# Redesigning a minibinder against a helix-turn-helix regulator

The target is a helix-turn-helix transcriptional regulator from Streptosporangiales.

Target sequence: MNASEESNSTADEAWDPDWQLVGLRLRTAREYLNFAQQYVSDATGIPRTAISEIERGARKVDSLELRKLAKLYRKPIGFFLDQDADAAEADHAALMLARTLGPLTDNDREQVLKFAEFLQSAYAARQEEDAR

Starting binder sequence: SKEERERRLAEQLKEQIRQLFELLKRRFREMELPPNIKREVRDLFEVYKKQARDLLPEGYARELIRQLDEWARELIELIRELRRERGIPDNND

Co-folded model of the target and the binder:
Amino acid sequence: MNASEESNSTADEAWDPDWQLVGLRLRTAREYLNFAQQYVSDATGIPRTAISEIERGARKVDSLELRKLAKLYRKPIGFFLDQDADAAEADHAALMLARTLGPLTDNDREQVLKFAEFLQSAYAARQEEDAR
Amino acid sequence: SKEERERRLAEQLKEQIRQLFELLKRRFREMELPPNIKREVRDLFEVYKKQARDLLPEGYARELIRQLDEWARELIELIRELRRERGIPDNND
């Protein structure tokens, strides 16, 4: 009897992860690596339709699915879950640049990566000040 | 000093985004422009404005946001100009 599954969510629903944002991060990481959804499905065992639904935010990704995707995309799990909103924002800007610019030369890719590294460092320093 | 570090951060953030603005201009001249590219530019620059507010004191953030609005406007005009040159109807994205 699984009677209390829905009641697990009686806490403040407003702070739940934005599953559309999580899906966007997963989709963008896949597209940046130039992986087709079918390739990711074959590599992870997650059905392609589930990958499509997860990326649109229509379906929550579970922890085992996220671990497989994060491993494939070579990102820590927290990158996708917004465990640190400031660090996730830094990566969001870099991912939007990569999407907007399309395929990049080596020099342009390096420039985008340097920007992402700069932002991550700036947000990390702000976090340290806030934690005092 | 904290004040000097904040000023330097503001200068560094502005310079980094300026370099990306120049990269965007170069890439737009080289690439096919998808129908939604103006909306993507506006969304991208809204993210930059949020970063300015997150990372900088209010006075520095306000100054950088003014510059970001100018750069976004320049990119939108460049997209319109490129579409005209290429014979593509401008859209309302």
């Amino acid at each position: 009897m699984n009677a209390s599954e829905e009641s697990n969510s009686t806490a403040d629903e407003a702070w739940d992860p934005d599953w559309q944002l999580v899906g966007l991060r997963l989709r963008t990481a896949r597209e940046y690596l130039n992986f087709a959804q079918q390739y990711v499905s074959d590599a992870t065992g997650i059905p392609r339709t589930a990958i499509s639904e997860i990326e649109r935010g229509a379906r929550k990704v579970d922890s085992l699915e996220l671990r497989k995707l994060a491993k494939l995309y070579r990102k820590p799990i927290g990158f996708f879950l917004d465990q640190d909103a400031d660090a996730a924002e830094a990566d969001h800007a870099a991912l939007m640049l990569a999407r907007t610019l399309g395929p990049l030369t080596d020099n342009d890719r390096e420039q985008v990566l340097k920007f992402a590294e700069f932002l991550q460092s700036a947000y990390a320093a702000r976090q340290e000040e806030d934690a005092r | 000093s904290k004040e000097e570090r904040e000023r330097r951060l503001a200068e560094q953030l502005k310079e980094q985004i300026r370099q990306l603005f120049e990269l965007l201009k170069r890439r737009f001249r080289e690439m096919e422009l998808p129908p939604n590219i103006k909306r993507e530019v506006r969304d991208l620059f809204e993210v930059y404005k949020k970063q300015a507010r997150d990372l900088l004191p209010e006075g520095y953030a306000r100054e950088l946001i003014r510059q970001l609005d100018e750069w976004a406007r320049e990119l939108i005009e460049l997209i319109r100009e490129l579409r005209r040159e290429r014979g593509i109807p401008d859209n309302n994205d």

Every structure and outcome below was computed, by predicting the complex and judging its interface; nothing was measured.

## Round 1: F28R and L44G

This round changed F28 in the binder's first helix to arginine and L44 in its second helix to glycine. The pair was a far poorer predicted binder than the starting design, which stayed the reference. F28 had rested on the target's T100, and L44 on the target's M96 and L97. The variant could not be placed reliably on the target, so there were no new contacts to compare. Glycine has no side chain to cover M96 and L97, which probably hurt, though F28R may have contributed.

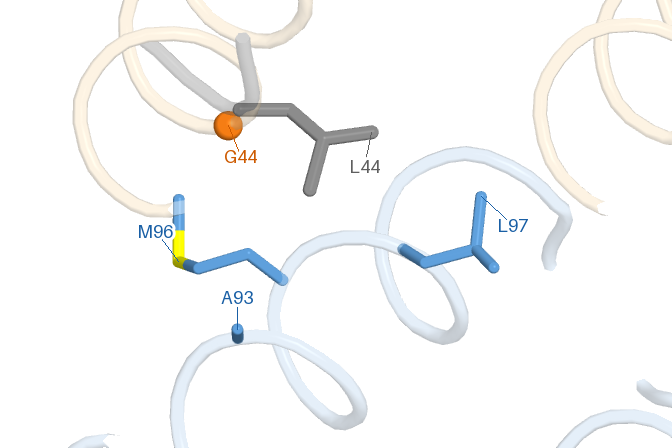
L44G beside the target's A93, M96 and L97, with the old side chain in gray, the new one in orange and the target's residues in blue. The close-ups each come from a single predicted structure, whose polar contacts are dashed; only those that persist from model to model count as bonds in the text.

## Round 2: L13N and L44F

Here L13 in helix 1 became asparagine and L44 in helix 2 became phenylalanine. The model predicted a large loss of binding, and the reference stood. L13 had lain against the target's F118, while L44 again covered M96 and L97. No trustworthy placement emerged for the variant. Asparagine is polar and a poor partner for an aromatic ring like F118, a likely part of the problem; the larger ring at 44 may be another.

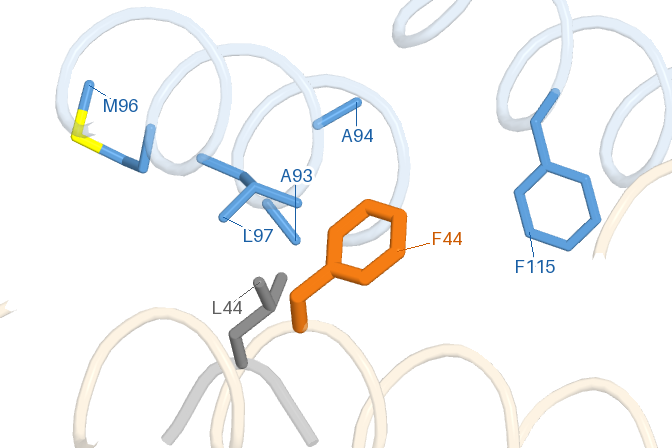
L44F beside the target's A93, A94, M96, L97 and F115.

## Round 3: L13Y, I37V, L44N and L55F

Four binder residues changed: L13 to tyrosine in helix 1, and I37 to valine, L44 to asparagine and L55 to phenylalanine in helix 2. This set was predicted to be strongly deleterious, and the reference was kept. L13 had met the target's F118, L44 had met M96 and L97, and L55 had met A122 and Y123; I37 had only grazed T100. The variant's position on the target was again uncertain. Polar asparagine probably suited the greasy M96 and L97 badly, but four simultaneous changes cannot be told apart.

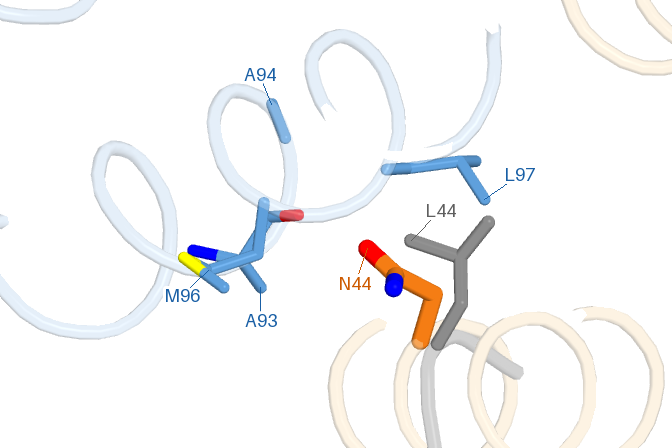
L44N beside the target's A93, A94, M96 and L97.

## Round 4: R5F, Q16M, Q51M and L55K

In helix 1, R5 became phenylalanine and Q16 methionine; in helix 2, Q51 became methionine and L55 lysine. Predicted affinity decreased greatly, leaving the reference unchanged. R5 had formed a salt bridge with the target's E129. Q16 had covered F115 and F118, Q51 had touched L119 and Y123, and L55 had sat against A122 and Y123. No dependable pose was found for the variant. Phenylalanine carries no charge to pair with E129, one plausible cost among several.

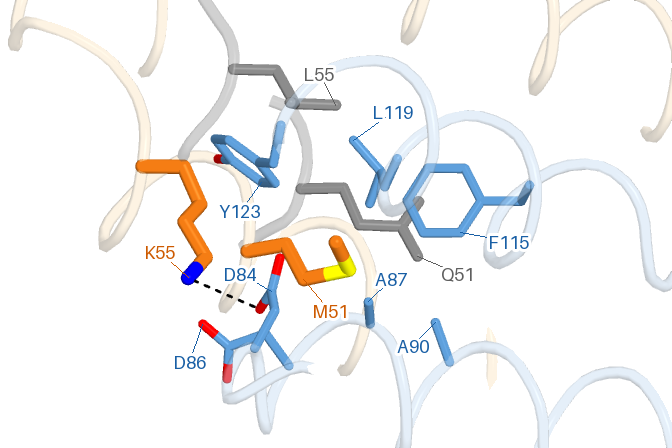
Q51M and L55K beside the target's D84, D86, A87, A90, F115, L119 and Y123.

## Round 5: R27N and R62E

R27, in helix 1, became asparagine, and R62, in helix 3, became glutamate. Together they made a better predicted binder, and this design became the reference. R27's side chain had hydrogen-bonded to the backbone of the target's L101 and P103 and rested on L101. N27 kept the L101 contact and hydrogen-bonded to D108 instead. Nearby, F28 reached L101, E40 formed a salt bridge with R99, and V47 met H92. Asparagine, though smaller and uncharged, can still hydrogen-bond, which may be why the swap was tolerated. Residue 62 had no steady target contact before or after, so the contacts say nothing about its share.

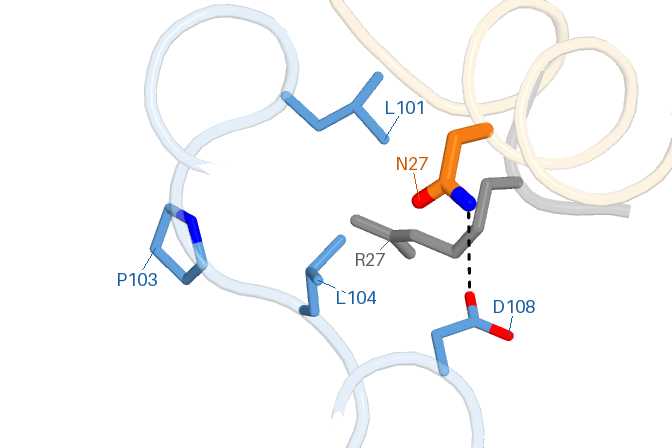
R27N beside the target's L101, P103, L104 and D108.

## Round 6: L13I, L24F, M31Q and D43S

This round put isoleucine at 13 and phenylalanine at 24 in helix 1, glutamine at 31 in the following loop, and serine at 43 in helix 2. The result was far less likely to bind, by the model, and the reference remained. L13 had covered the target's F118, L24 had covered L97 and L101, and M31 had also touched L101; D43 had made only slight contact with M96. The variant gave no reliable pose. M31Q put a polar group where a greasy one had met L101, a possible cost, but the round does not single out any change.

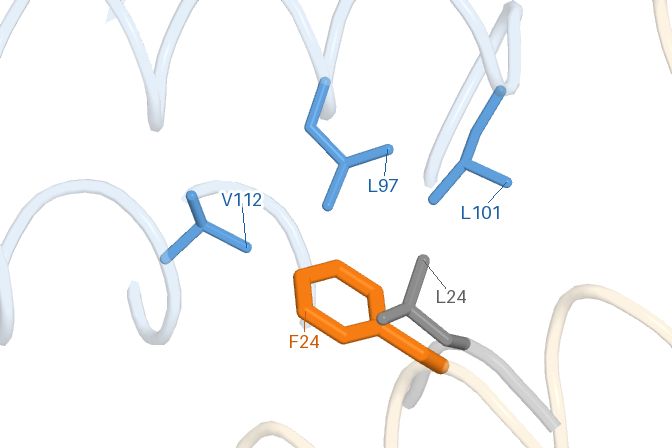
L24F beside the target's L97, L101 and V112.

## Round 7: Q12I, L23N, E40Y and Q51M

Helix 1 received isoleucine at 12 and asparagine at 23, while helix 2 received tyrosine at 40 and methionine at 51. The combination was predicted to diminish binding severely, so the reference held. Q12 had lain on the target's F118, and L23 had touched D108 and Q111. E40 had paired with R99 and hydrogen-bonded to T100. Q51's side chain had hydrogen-bonded to the backbone of E89 and rested on L119. How the variant would sit on the target was unclear. Tyrosine lacks the negative charge that E40 offered R99, which may be part of the loss.

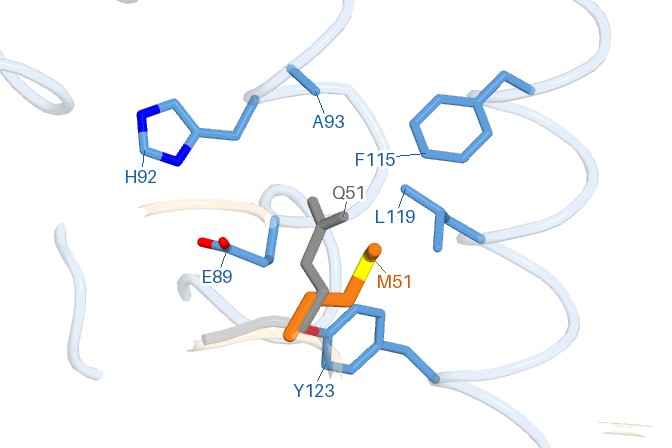
Q51M, with the variant laid onto the earlier design's pose, beside the target's E89, H92, A93, F115, L119 and Y123.

## Round 8: Q16Y and Y48W

Q16 in helix 1 became tyrosine, and Y48 in helix 2 became tryptophan. The pair was predicted to be neutral overall, and the reference was not replaced. Y16 kept the target's F115 and F118 and added K114. W48 stayed on F115 but exchanged A93 for L97. Elsewhere, L24 and L44 gained T100, while L23 lost Q111 and L24 lost L97. N27 gave up its packing on L101 for a side-chain hydrogen bond to that residue's backbone. These gains and losses may simply have offset one another.

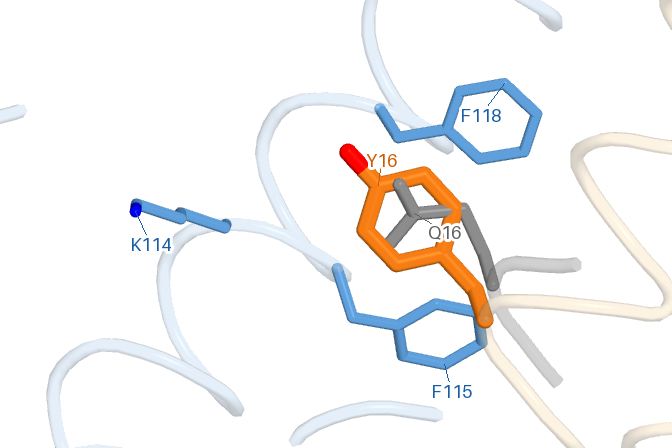
Q16Y beside the target's K114, F115 and F118.

## Round 9: Q16Y, I17F, L20N and M31N

Tyrosine at 16 returned, now with phenylalanine at 17 and asparagine at 20, all in helix 1, plus asparagine at 31 in the loop. This was a better predicted binder, and all four changes entered the reference. Y16 again covered the target's K114, F115 and F118, and F17 kept the contact with F115 that I17 had made. N20 held on to L97 and hydrogen-bonded to Q111, but gave up V112 and F115. N31 merely grazed P103, where M31 had met L101. The binder also lost N27's bond to D108 and E40's salt bridge with R99. A polar residue at 20 suits polar Q111, which may have helped, but the four changes cannot be ranked.

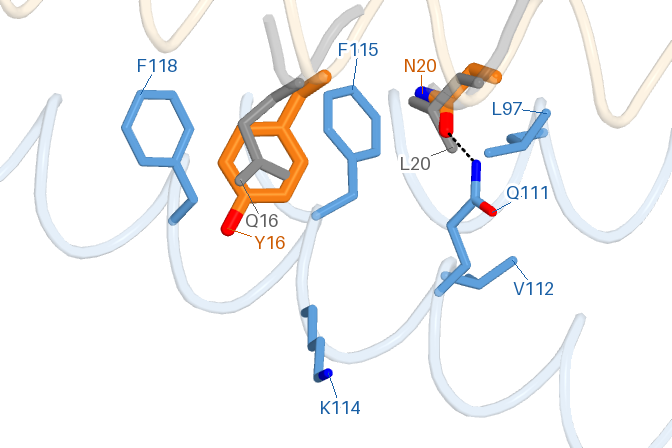
Q16Y and L20N beside the target's L97, Q111, V112, K114, F115 and F118.

## Round 10: N20D and Q51V

N20 in helix 1 became aspartate, and Q51 in helix 2 became valine. Predicted affinity increased, and the design became the new reference. D20 kept the target's L97 and the hydrogen bond to Q111 while adding contact with F115. V51 touched A93, L119 and Y123 only lightly, where Q51 had rested more firmly on L119 and Y123. Aspartate can hydrogen-bond just as asparagine can, so the link to Q111 plausibly survived for that reason. These modest shifts do not fully explain the gain, nor show which change brought it.

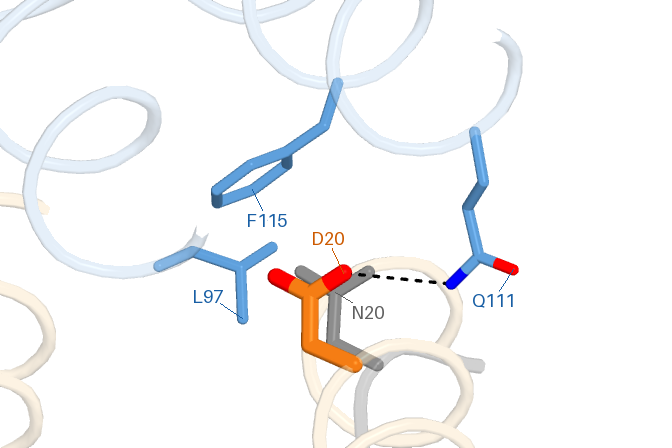
N20D beside the target's L97, Q111 and F115.

## Round 11: Y16N and Q19L

Both changes fell in helix 1: Y16 to asparagine and Q19 to leucine. The model saw no real difference, and the reference stayed. N16 kept the target's F115 and F118 but lost K114. Residue 19 went on hydrogen-bonding to Q111 through its backbone, a link that does not depend directly on the side chain. D20 lost its own hydrogen bond to Q111, yet the prediction barely moved.

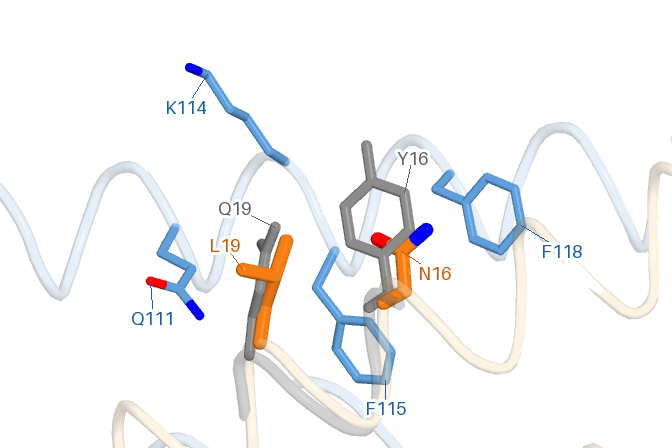
Y16N and Q19L beside the target's Q111, K114, F115 and F118.

## Round 12: E40A and V51L

In helix 2, E40 became alanine and V51 became leucine. The variant was a poorer predicted binder, and the reference was retained. E40 had only brushed the target's R99 and T100; A40 rested on T100. L51 settled on E89, L119 and Y123, a fuller contact than V51 had made. Against that, D20 lost both L97 and its hydrogen bond to Q111. Alanine also removes a negative charge near R99, a possible cost, but the two changes were not separated.

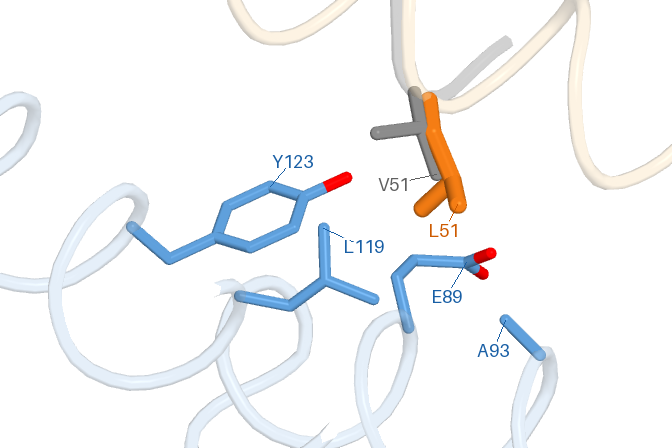
V51L beside the target's E89, A93, L119 and Y123.

## Round 13: L24E and R26F

L24 and R26, both in helix 1, became glutamate and phenylalanine. Together they were predicted to be highly deleterious, and the reference was unchanged. L24 had sat against the target's L97, T100 and L101, and R26 had formed a salt bridge with D108. The variant had no convincing placement. A charge at 24 would face greasy L97 and L101, and phenylalanine cannot pair with D108; either could account for the loss.

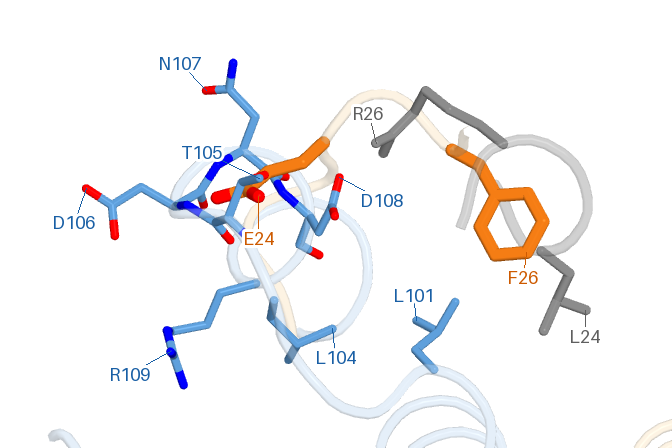
L24E and R26F, with the variant laid onto the earlier design's pose, beside the target's L101, L104, T105, D106, N107, D108 and R109.

## Round 14: L24N, L44H, K50R and V51I

Helix 1 took asparagine at 24; helix 2 took histidine at 44, arginine at 50 and isoleucine at 51. Binding was predicted to drop sharply, and the reference stood. This time the binder could be placed, but in a shifted pose. N24 and H44 hydrogen-bonded to the backbone of the target's L101 and R99, respectively, and both touched L101, but L24's contact with L97 and L44's with M96 and L97 were gone. R50 lost E89, I51 met L97 and L119, and R5's salt bridge with E129 broke. Two polar side chains in a greasy patch probably contributed.

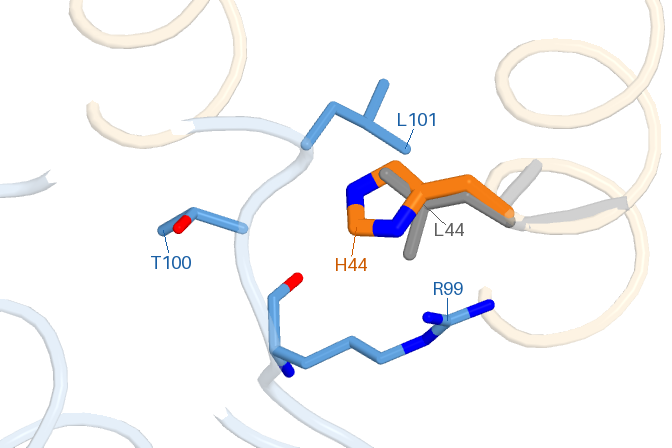
L44H, with the old binder laid onto the new pose, beside the target's R99, T100 and L101.

## Round 15: Q19D and V51T

Q19 in helix 1 became aspartate, and V51 in helix 2 became threonine. The pair was about as likely to bind as the reference, by the model, and was not adopted. D19 kept the backbone hydrogen bond to the target's Q111, and T51 grazed A93, L119 and Y123 just as V51 had. K50 lost its contact with E89. Threonine is close to valine in size, which fits the unchanged contacts at 51.

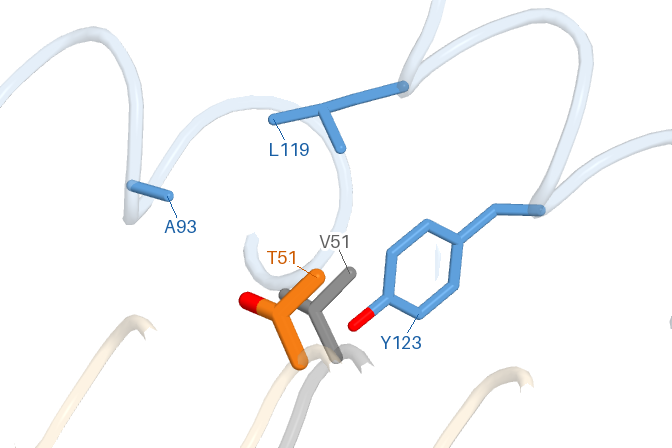
V51T beside the target's A93, L119 and Y123.

## Round 16: L23I and Y48L

L23 in helix 1 became isoleucine, and Y48 in helix 2 became leucine. The computed effect was neutral, and the reference carried on. I23 kept the target's L101 and Q111 but lost D108, while L48 still covered F115. The hydrogen bonds to Q111 from residue 19's backbone and from D20 disappeared. Both replacements are greasy, which may be why the main contacts held.

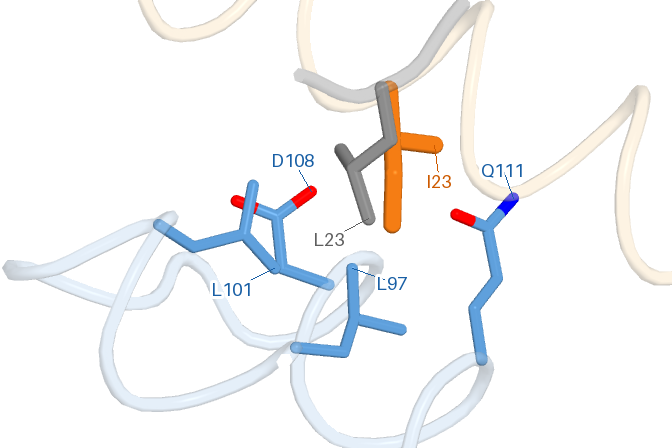
L23I beside the target's L97, L101, D108 and Q111.

## Round 17: L24R and K50R

Arginine replaced L24 in helix 1 and K50 in helix 2. The variant was predicted to bind less well, and the reference was kept. R24 hydrogen-bonded to the backbone of the target's L97 and to T100 while still touching L101, but no longer packed against L97. R50 only skimmed E89 and Y123, and D20 lost L97 and its bond to Q111. The new hydrogen bonds apparently did not repay the lost greasy contact, though K50R may share the blame.

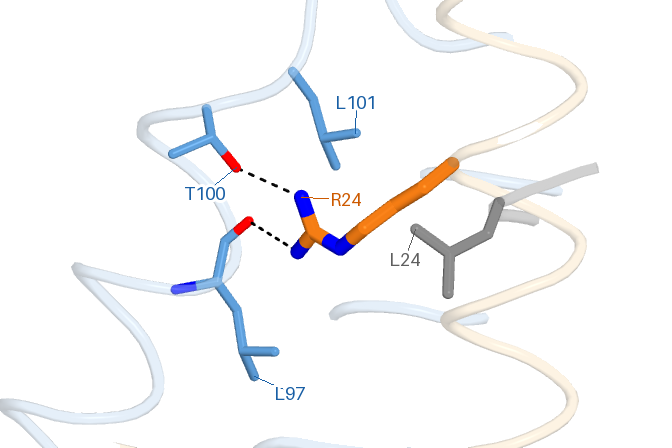
L24R beside the target's L97, T100 and L101.

## The final design

The best design was the one from round 10, a far better predicted binder than the start. It carries Q16Y, I17F, L20D, R27N, M31N, Q51V and R62E.

Final binder sequence: SKEERERRLAEQLKEYFRQDFELLKRNFRENELPPNIKREVRDLFEVYKKVARDLLPEGYAEELIRQLDEWARELIELIRELRRERGIPDNND

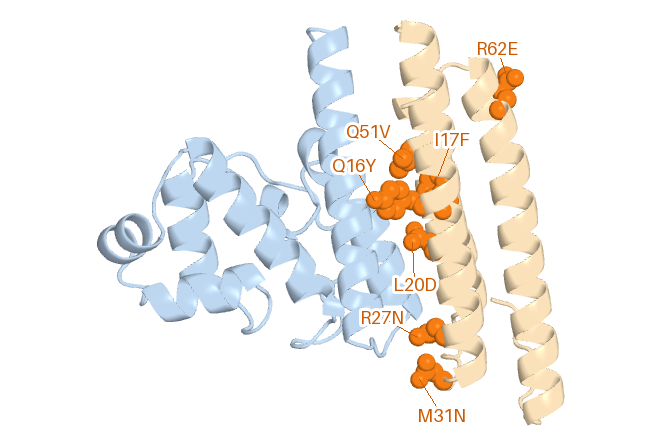
The whole final complex, with the target in pale blue, the binder in pale orange and the side chains that differ from the start as orange spheres.

## What this target wants from a binder

The predictions favor a greasy core on two binder helices. L24 covers the target's L97, T100 and L101, and L44 covers M96, L97 and T100. Every replacement tried at either position came with a predicted loss, whether polar, charged, aromatic or, at 44, absent. Each had company, so the evidence is consistent rather than conclusive. L13, against F118, shows the same pattern, and leucine is the safer choice at all three.

Around F115, the predictions allow more freedom. Y16 and F17 belong to the best design, but asparagine at 16 did about as well, so an aromatic there is not essential. Tryptophan or leucine at 48 was tolerated too. Position 20 favors a small polar side chain that can reach Q111, though losing that bond was not always costly. Asparagine suits position 27, near L101.

At the edges, R5 faces E129 and R26 faces D108. Keeping these positive charges is sensible, though neither was tested alone. Position 51 accepts valine or threonine; larger greasy side chains there appeared only in poorer designs, always with other changes. Position 19 tolerates varied side chains because its link to Q111 runs through the backbone.

Above all, the predictions advise against placing polar or charged groups over L97 and M96, even when they find new hydrogen bonds.